User: Which surface does this minibinder cover on its target, a bacterial ankyrin repeat domain-containing protein?

Target: MPAQPRISRRKMLLASTTVTGTLLLIPTVERAAMSDDTKPKPPRPPALKPELVKEFVKAAHTDFERVKAMLTEEPALLNATWDWSGGDFESAIGGAGHMGRRDIALYLLEKGARMDIFVAAMLGELKIVKAMLDVFPNLLQSPGPHGIPLLAHAKAGGDTAKPVQDYLTSLLPKKEN

Starting binder: MEGLTKDEYELVELKAMLAALQAELAEKKRQGVDPDNNDFFVTASAIMTVQGEIRELKKKMAQ

A model of the two together, with the target as the first chain:
Amino acid sequence: MPAQPRISRRKMLLASTTVTGTLLLIPTVERAAMSDDTKPKPPRPPALKPELVKEFVKAAHTDFERVKAMLTEEPALLNATWDWSGGDFESAIGGAGHMGRRDIALYLLEKGARMDIFVAAMLGELKIVKAMLDVFPNLLQSPGPHGIPLLAHAKAGGDTAKPVQDYLTSLLPKKEN
Amino acid sequence: MEGLTKDEYELVELKAMLAALQAELAEKKRQGVDPDNNDFFVTASAIMTVQGEIRELKKKMAQ
């Protein structure tokens, strides 16, 4: 015989298992409904100003001190993304990516920024690049920010990204001598 | 291009790309395009990316 719900009620009402027996699964519903539903959700904060978003994306190309200052002041900029026109969308970390700025890209990743295959290529993350191309081979030809291709990102990463450069080169058509 | 190593051939291609981008930016400057214009920034940042690639390739070739 299962235990009677006590209650308080704060208790209880069960039933779980208990599935079986019908009455059960039971106390979980009471707990959730009472606690969470009695408080209004806070309103959404306003959209970030477009000029602030653009400035942060621009800064992430070359100006590490500005990136740190701006992100400290406004943490919501972390995944700021700017349309340079015509759907040329670029995140701040994406700007660091094609510019080969490991310092800026790693800082943003430490803060939890999203990343894509282009940044992974610049950073020399061969396991990530292979895994993504294994599943989605069309990404090899996908344009990065400003149309900058995947191999160009790996080249921007220099010596650290050499394994990715070699891997991507092996997937591209060879030039005949 | 005959007789060029793989790296030498790549360097020729990168220098040609750089020259084309620089000509594009020079034309925007002649036309008075605002440096804050999206197109101007994109062209300028592409130039800097290619310059970085050239520097890394030259470093590799010197090893």

Reply: It covers a patch running from the target's strand residues around W84, across helices bearing K54, K58, H61 and H98, to the H146 loop and the region around K155. The binder's second helix supplies most of the contacts. All structures and outcomes here are computed predictions, untested by experiment.

User: Binder F41 rests against target K58, H61 and W84, while binder E56 lies on target G158, near D159. How do F41N and E56D together affect the bound state?

Reply: It is predicted to be greatly destabilised, with no reliable pose. Losing the aromatic ring may be responsible, but the two mutations are not separated. The starting design remains the baseline.

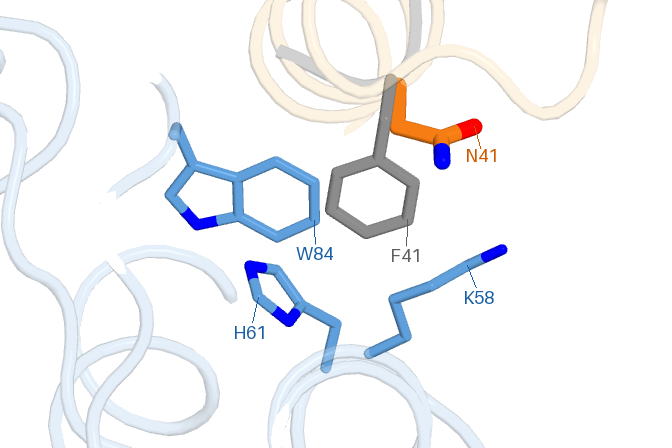
F41N overlaid on the starting pose, with the old side chain gray, the new one orange, and target K58, H61 and W84 blue. In every panel, a dashed line is a polar contact in that particular model; only those that persist from model to model count as bonds in the text.

User: Binder K6 grazes target T169, and A46, in the second helix, has no steady contact. Does K6P with A46L improve, impair or maintain binding?

Reply: A large improvement is predicted. P6 makes no lasting contact, but L46 packs against target H146 and I148. Leucine plausibly covers a nonpolar patch that alanine cannot reach, though its share is not isolated. Both mutations enter the baseline.

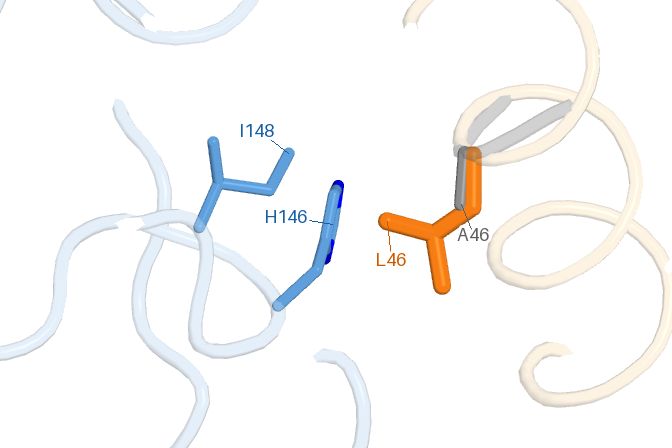
A46L beside target H146 and I148.

User: Binder E10 forms a salt bridge with target K155, and V42 nestles against target W84 and H146. Is E10I with V42A an upgrade?

Reply: No, a large predicted downgrade, without a dependable pose. The variant removes a charge pair and shrinks a packing side chain, and either loss could matter.

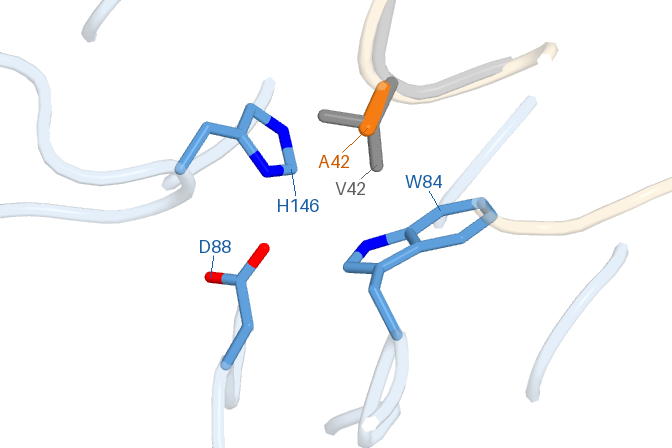
V42A overlaid on the baseline pose, near target W84, D88 and H146.

User: Binder N38 lies against target W84 and hydrogen-bonds to its backbone, as well as to K54, W82 and S85. Is N38W expected to increase affinity?

Reply: No, a large decrease is expected, and the binder's placement becomes uncertain. Tryptophan is probably too bulky here, and it cannot both donate and accept hydrogen bonds as the small amide does.

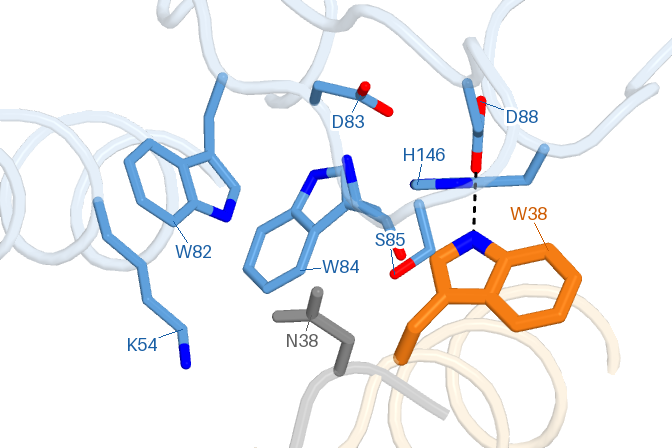
N38W among target K54, W82, W84 and S85.

User: What does F41D do to the bound state, taking away the ring that meets target K58, H61 and W84?

Reply: The modelled complex is strongly destabilised, with no clear pose. Although a lysine is nearby, aspartate likely loses the ring's packing and is costly to shield from water.

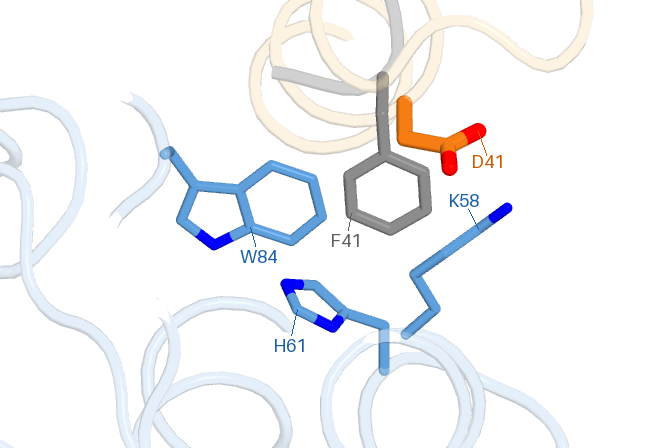
F41D overlaid on the baseline pose, near target K58, H61 and W84.

User: Y9, in the binder's first helix, only brushes target K175. What is your estimate for Y9E?

Reply: Predicted binding is maintained, and the baseline stays. E9 forms no steady contact, so an opposite charge near that lysine seems to offer little.

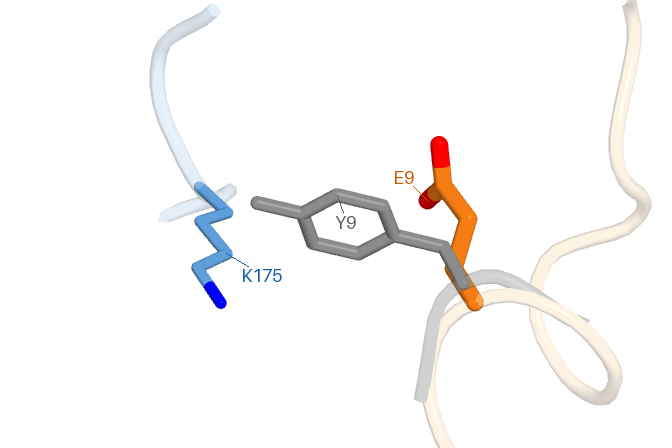
Y9E near target K175.

User: On the same helix, E13 has a salt bridge to target K175. Is E13Y an upgrade?

Reply: No, more of a sidegrade in the predictions, so it is not kept. Y13 has no stable partner. The lost bridge is probably worth little, as is common for charge pairs exposed to water.

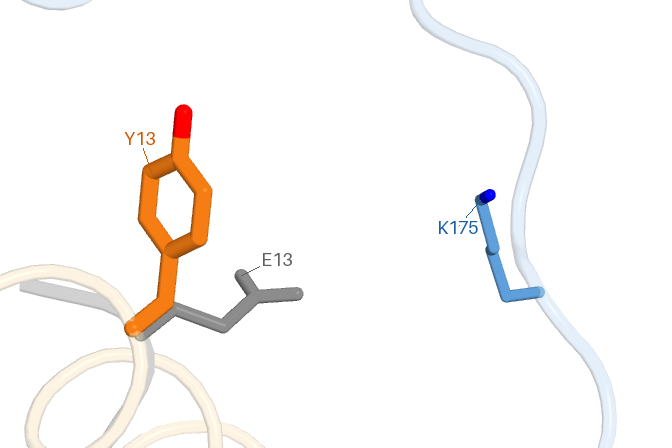
E13Y near target K175.

User: Should affinity rise with F41I, which puts a branched hydrophobic group where the ring touches target K58, H61 and W84?

Reply: No, a decrease is expected. I41 still meets K58 and W84 but loses H61. This suggests that the site needs the ring's reach and flat shape as well as its hydrophobicity.

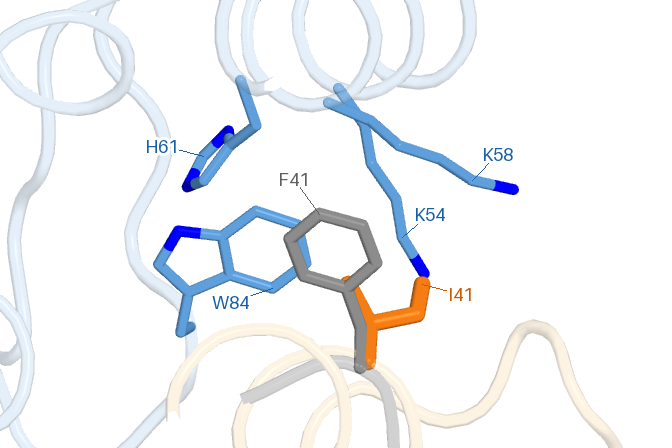
F41I among target K54, K58, H61 and W84.

User: E13G removes the bridge to target K175, and N38D alters the amide bonded to target K54, W82, W84 and S85. How does the bound state respond to the pair?

Reply: It is predicted to be destabilised. D38 gains a salt bridge to K54 and keeps the W82 bond and W84 packing, but loses the bonds to S85 and the W84 backbone. Binder M48 also leaves target T62. Aspartate's lack of a hydrogen-bond donor may explain the decline, though glycine could also loosen the first helix.

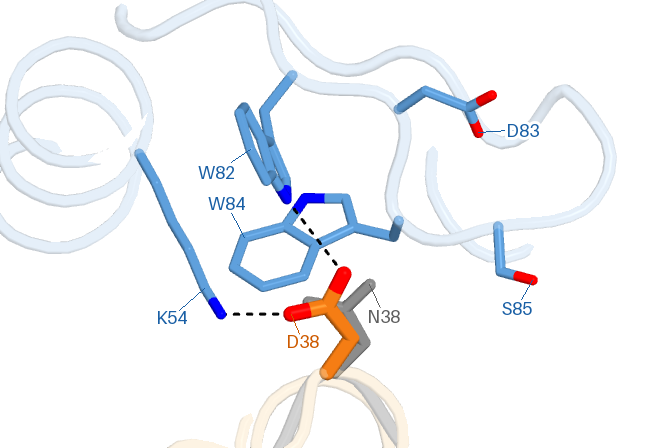
N38D among target K54, W82, W84 and S85.

User: Binder V42 contacts target W84 and H146, and M48 contacts target T62 and M99. Does V42F with M48V improve, impair or maintain binding?

Reply: It severely impairs predicted binding, leaving no trustworthy pose. Phenylalanine may crowd its site, or valine may fall short of methionine's partners, or both.

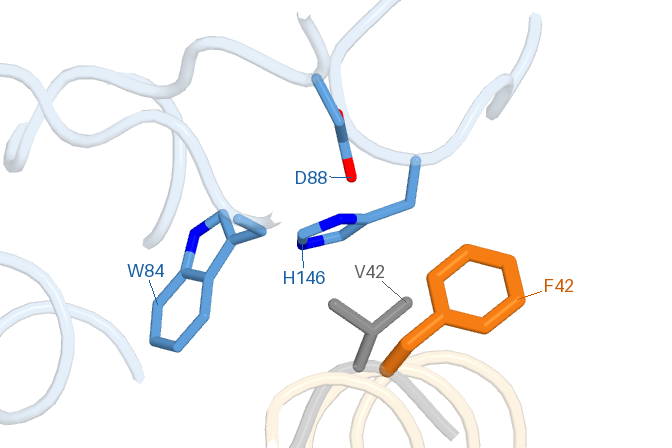
V42F beside target W84, D88 and H146.

User: Binder Y9 skims target K175, while T49 hydrogen-bonds to the side chain and backbone of target H98. Is Y9R with T49V an upgrade?

Reply: No, it is a computed sidegrade, and the baseline stands. R9 has no steady contact, and V49 packs against H98. Binder M48 loses target T62, and binder E56 loses target G158. Packing by the similarly sized valine may make up for the missing bonds.

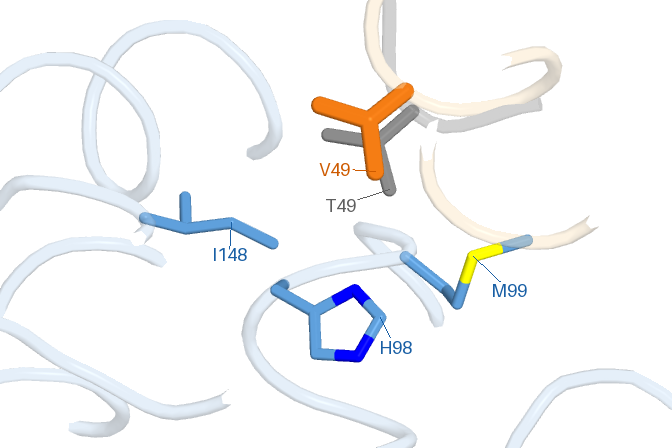
T49V beside target H98, M99 and I148.

User: Binder loop residue D36 makes a backbone hydrogen bond to target K54 and a salt bridge to K58, which F41 also touches along with H61 and W84. Is D36G with F41W expected to raise affinity?

Reply: No, a steep drop is expected, with no convincing pose. Glycine removes a charge and may slacken the loop, while tryptophan may be too large. Neither can be blamed alone.

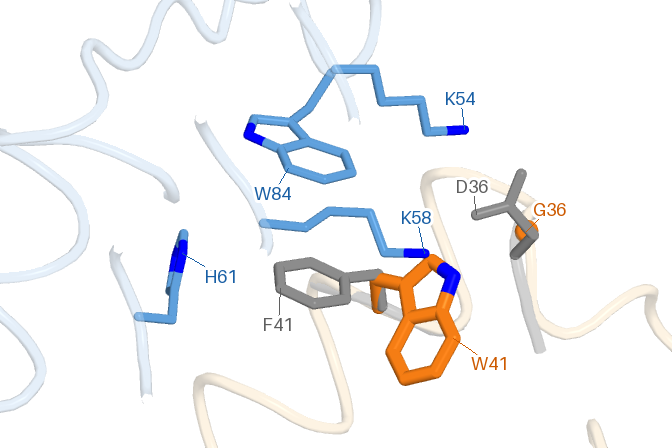
F41W and D36G overlaid on the baseline pose, near target K54, K58, H61 and W84.

User: V42A trims the side chain on target W84 and H146, and E56D shortens the one on target G158. How would you characterise their joint impact?

Reply: The bound state is heavily destabilised in the prediction, and no pose is reliable. Both variants containing V42A fare badly, which points toward lost valine packing, but so do both containing E56D, so the cause stays open.

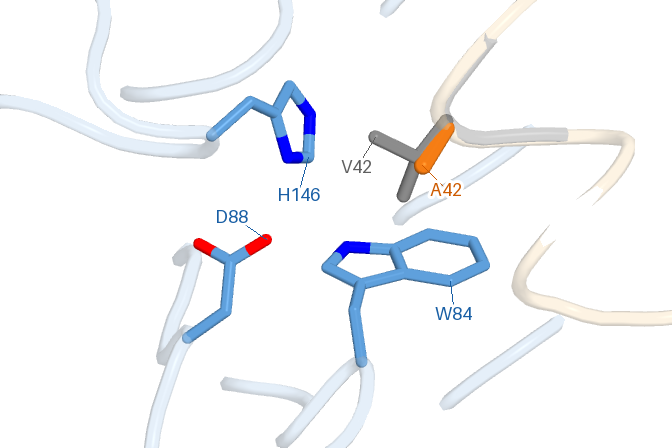
V42A overlaid on the baseline pose, with target W84, D88 and H146.

User: How is binding likely to fare with Y9W and F41S, changing the light touch on target K175 and the ring against K58, H61 and W84?

Reply: It is predicted to be far weaker, with no settled placement. Serine's inability to fill the ring's space would fit the other results at position 41, although W9 could contribute.

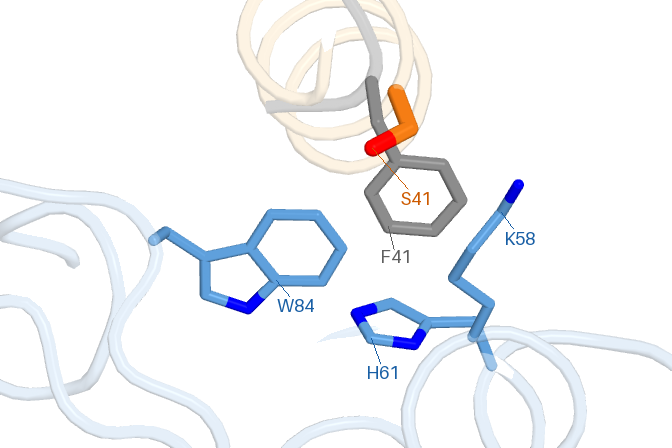
F41S overlaid on the baseline pose, near target K58, H61 and W84.

User: Is N38L an upgrade over the amide that bonds to target K54, W82, S85 and the W84 backbone?

Reply: No, a major predicted downgrade, and the binder cannot be placed with confidence. Leucine is fairly close to asparagine in size, so the missing hydrogen bonds are the likely cause.

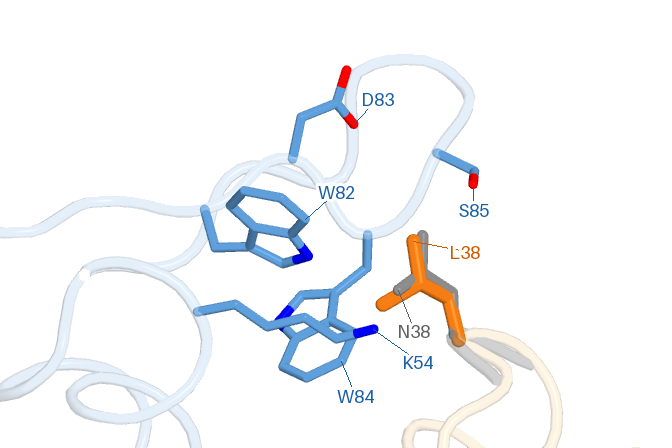
N38L overlaid on the baseline pose, near target K54, W82, W84 and S85.

User: Y9F removes the hydroxyl from the tyrosine that grazes target K175. Is higher affinity expected?

Reply: No, essentially no change is expected, and the baseline is retained. F9 has no persistent contact, consistent with a position on the fringe of the interface.

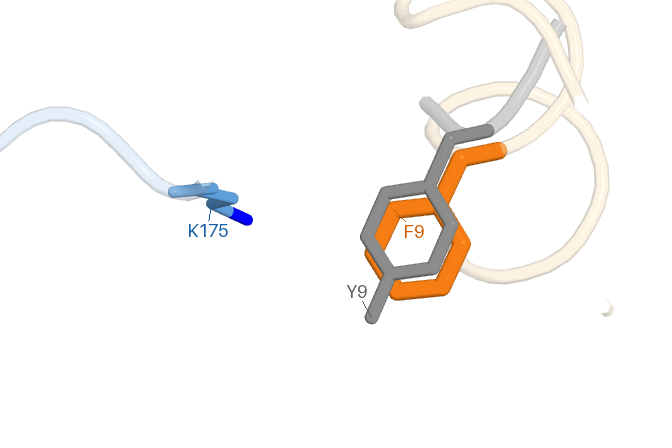
Y9F near target K175.

User: Binder Y9 just reaches target K175, and E56 sits on target G158, close to the negative D159. What do Y9R and E56N do to the bound state?

Reply: It is predicted to be stabilised, and both join the baseline. R9 merely brushes target N177. N56 keeps the G158 packing and hydrogen-bonds to the backbone of target K155 and A156. Those bonds and relief from charge repulsion are a plausible explanation, though E56N is not assessed alone.

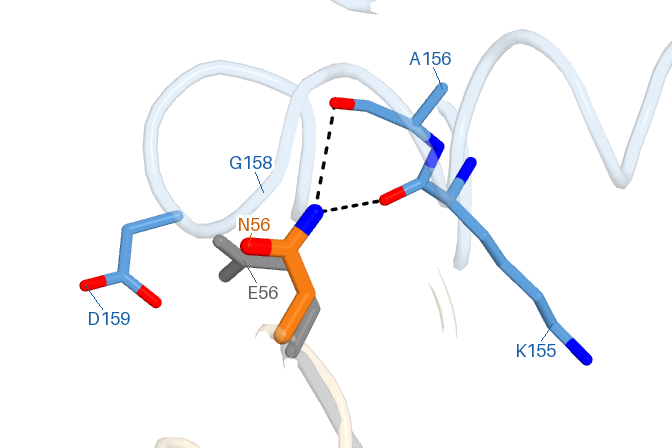
E56N beside target K155, A156, G158 and D159.

User: In this baseline, E53 on the binder's second helix leans on target K155. Does E53L improve, impair or maintain binding?

Reply: It improves predicted binding and is carried forward. L53 packs against target K155 and A156. Leucine probably suits the lysine's hydrocarbon stem and the alanine's methyl group better than a charged side chain does.

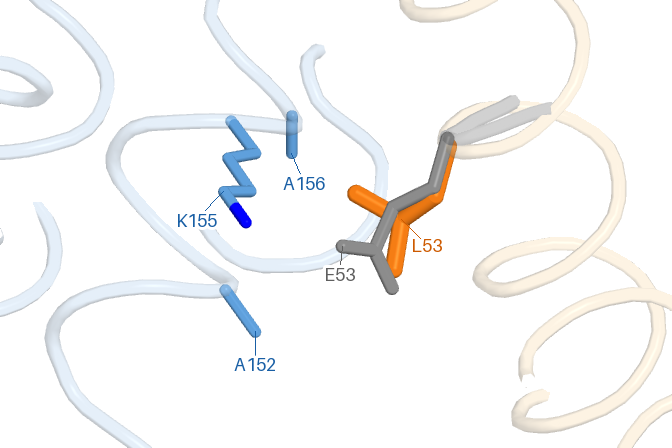
E53L beside target A152, K155 and A156.

User: Which design is best overall?

Reply: The one carrying K6P, Y9R, A46L, E53L and E56N, which is predicted to bind far better than the start, with a confidently modelled interface.

Final binder: MEGLTPDERELVELKAMLAALQAELAEKKRQGVDPDNNDFFVTASLIMTVQGLIRNLKKKMAQ

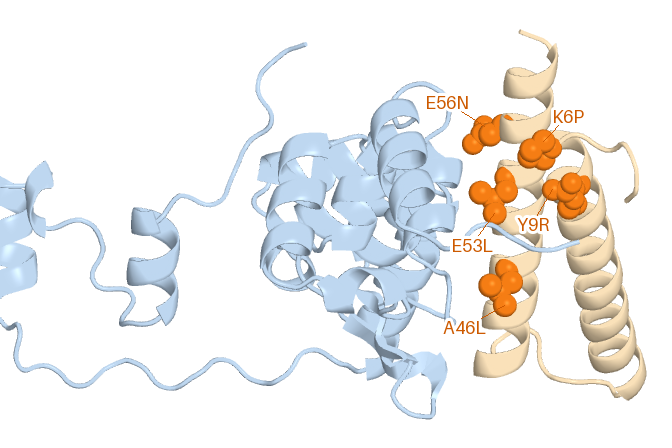
The whole final complex, with the target pale blue, the binder pale orange and side chains that differ from the start as orange spheres.

User: What does this target want from a binder?

Reply: The predictions favor a close fit around target W84. That means asparagine at binder position 38 for its hydrogen bonds and phenylalanine at 41 to span target K58, H61 and W84. Valine at 42 also looks worth keeping, though its evidence comes only from paired mutations.

Further along the helix, they favor leucine at 53 against target K155 and A156. With the same caution about pairs, they favor leucine at 46 against target H146 and I148, and a neutral amide at 56 to bond with the target backbone near D159. Binder positions 9 and 13 appear tolerant, and 49 accepts threonine or valine. Binder E10, D36 and M48 are sensible to retain, although their individual value is unresolved.

The changes to avoid are bulky or nonpolar residues at 38, smaller or polar ones at 41, and probably any resizing at 42 or negative charge at 38 or 56.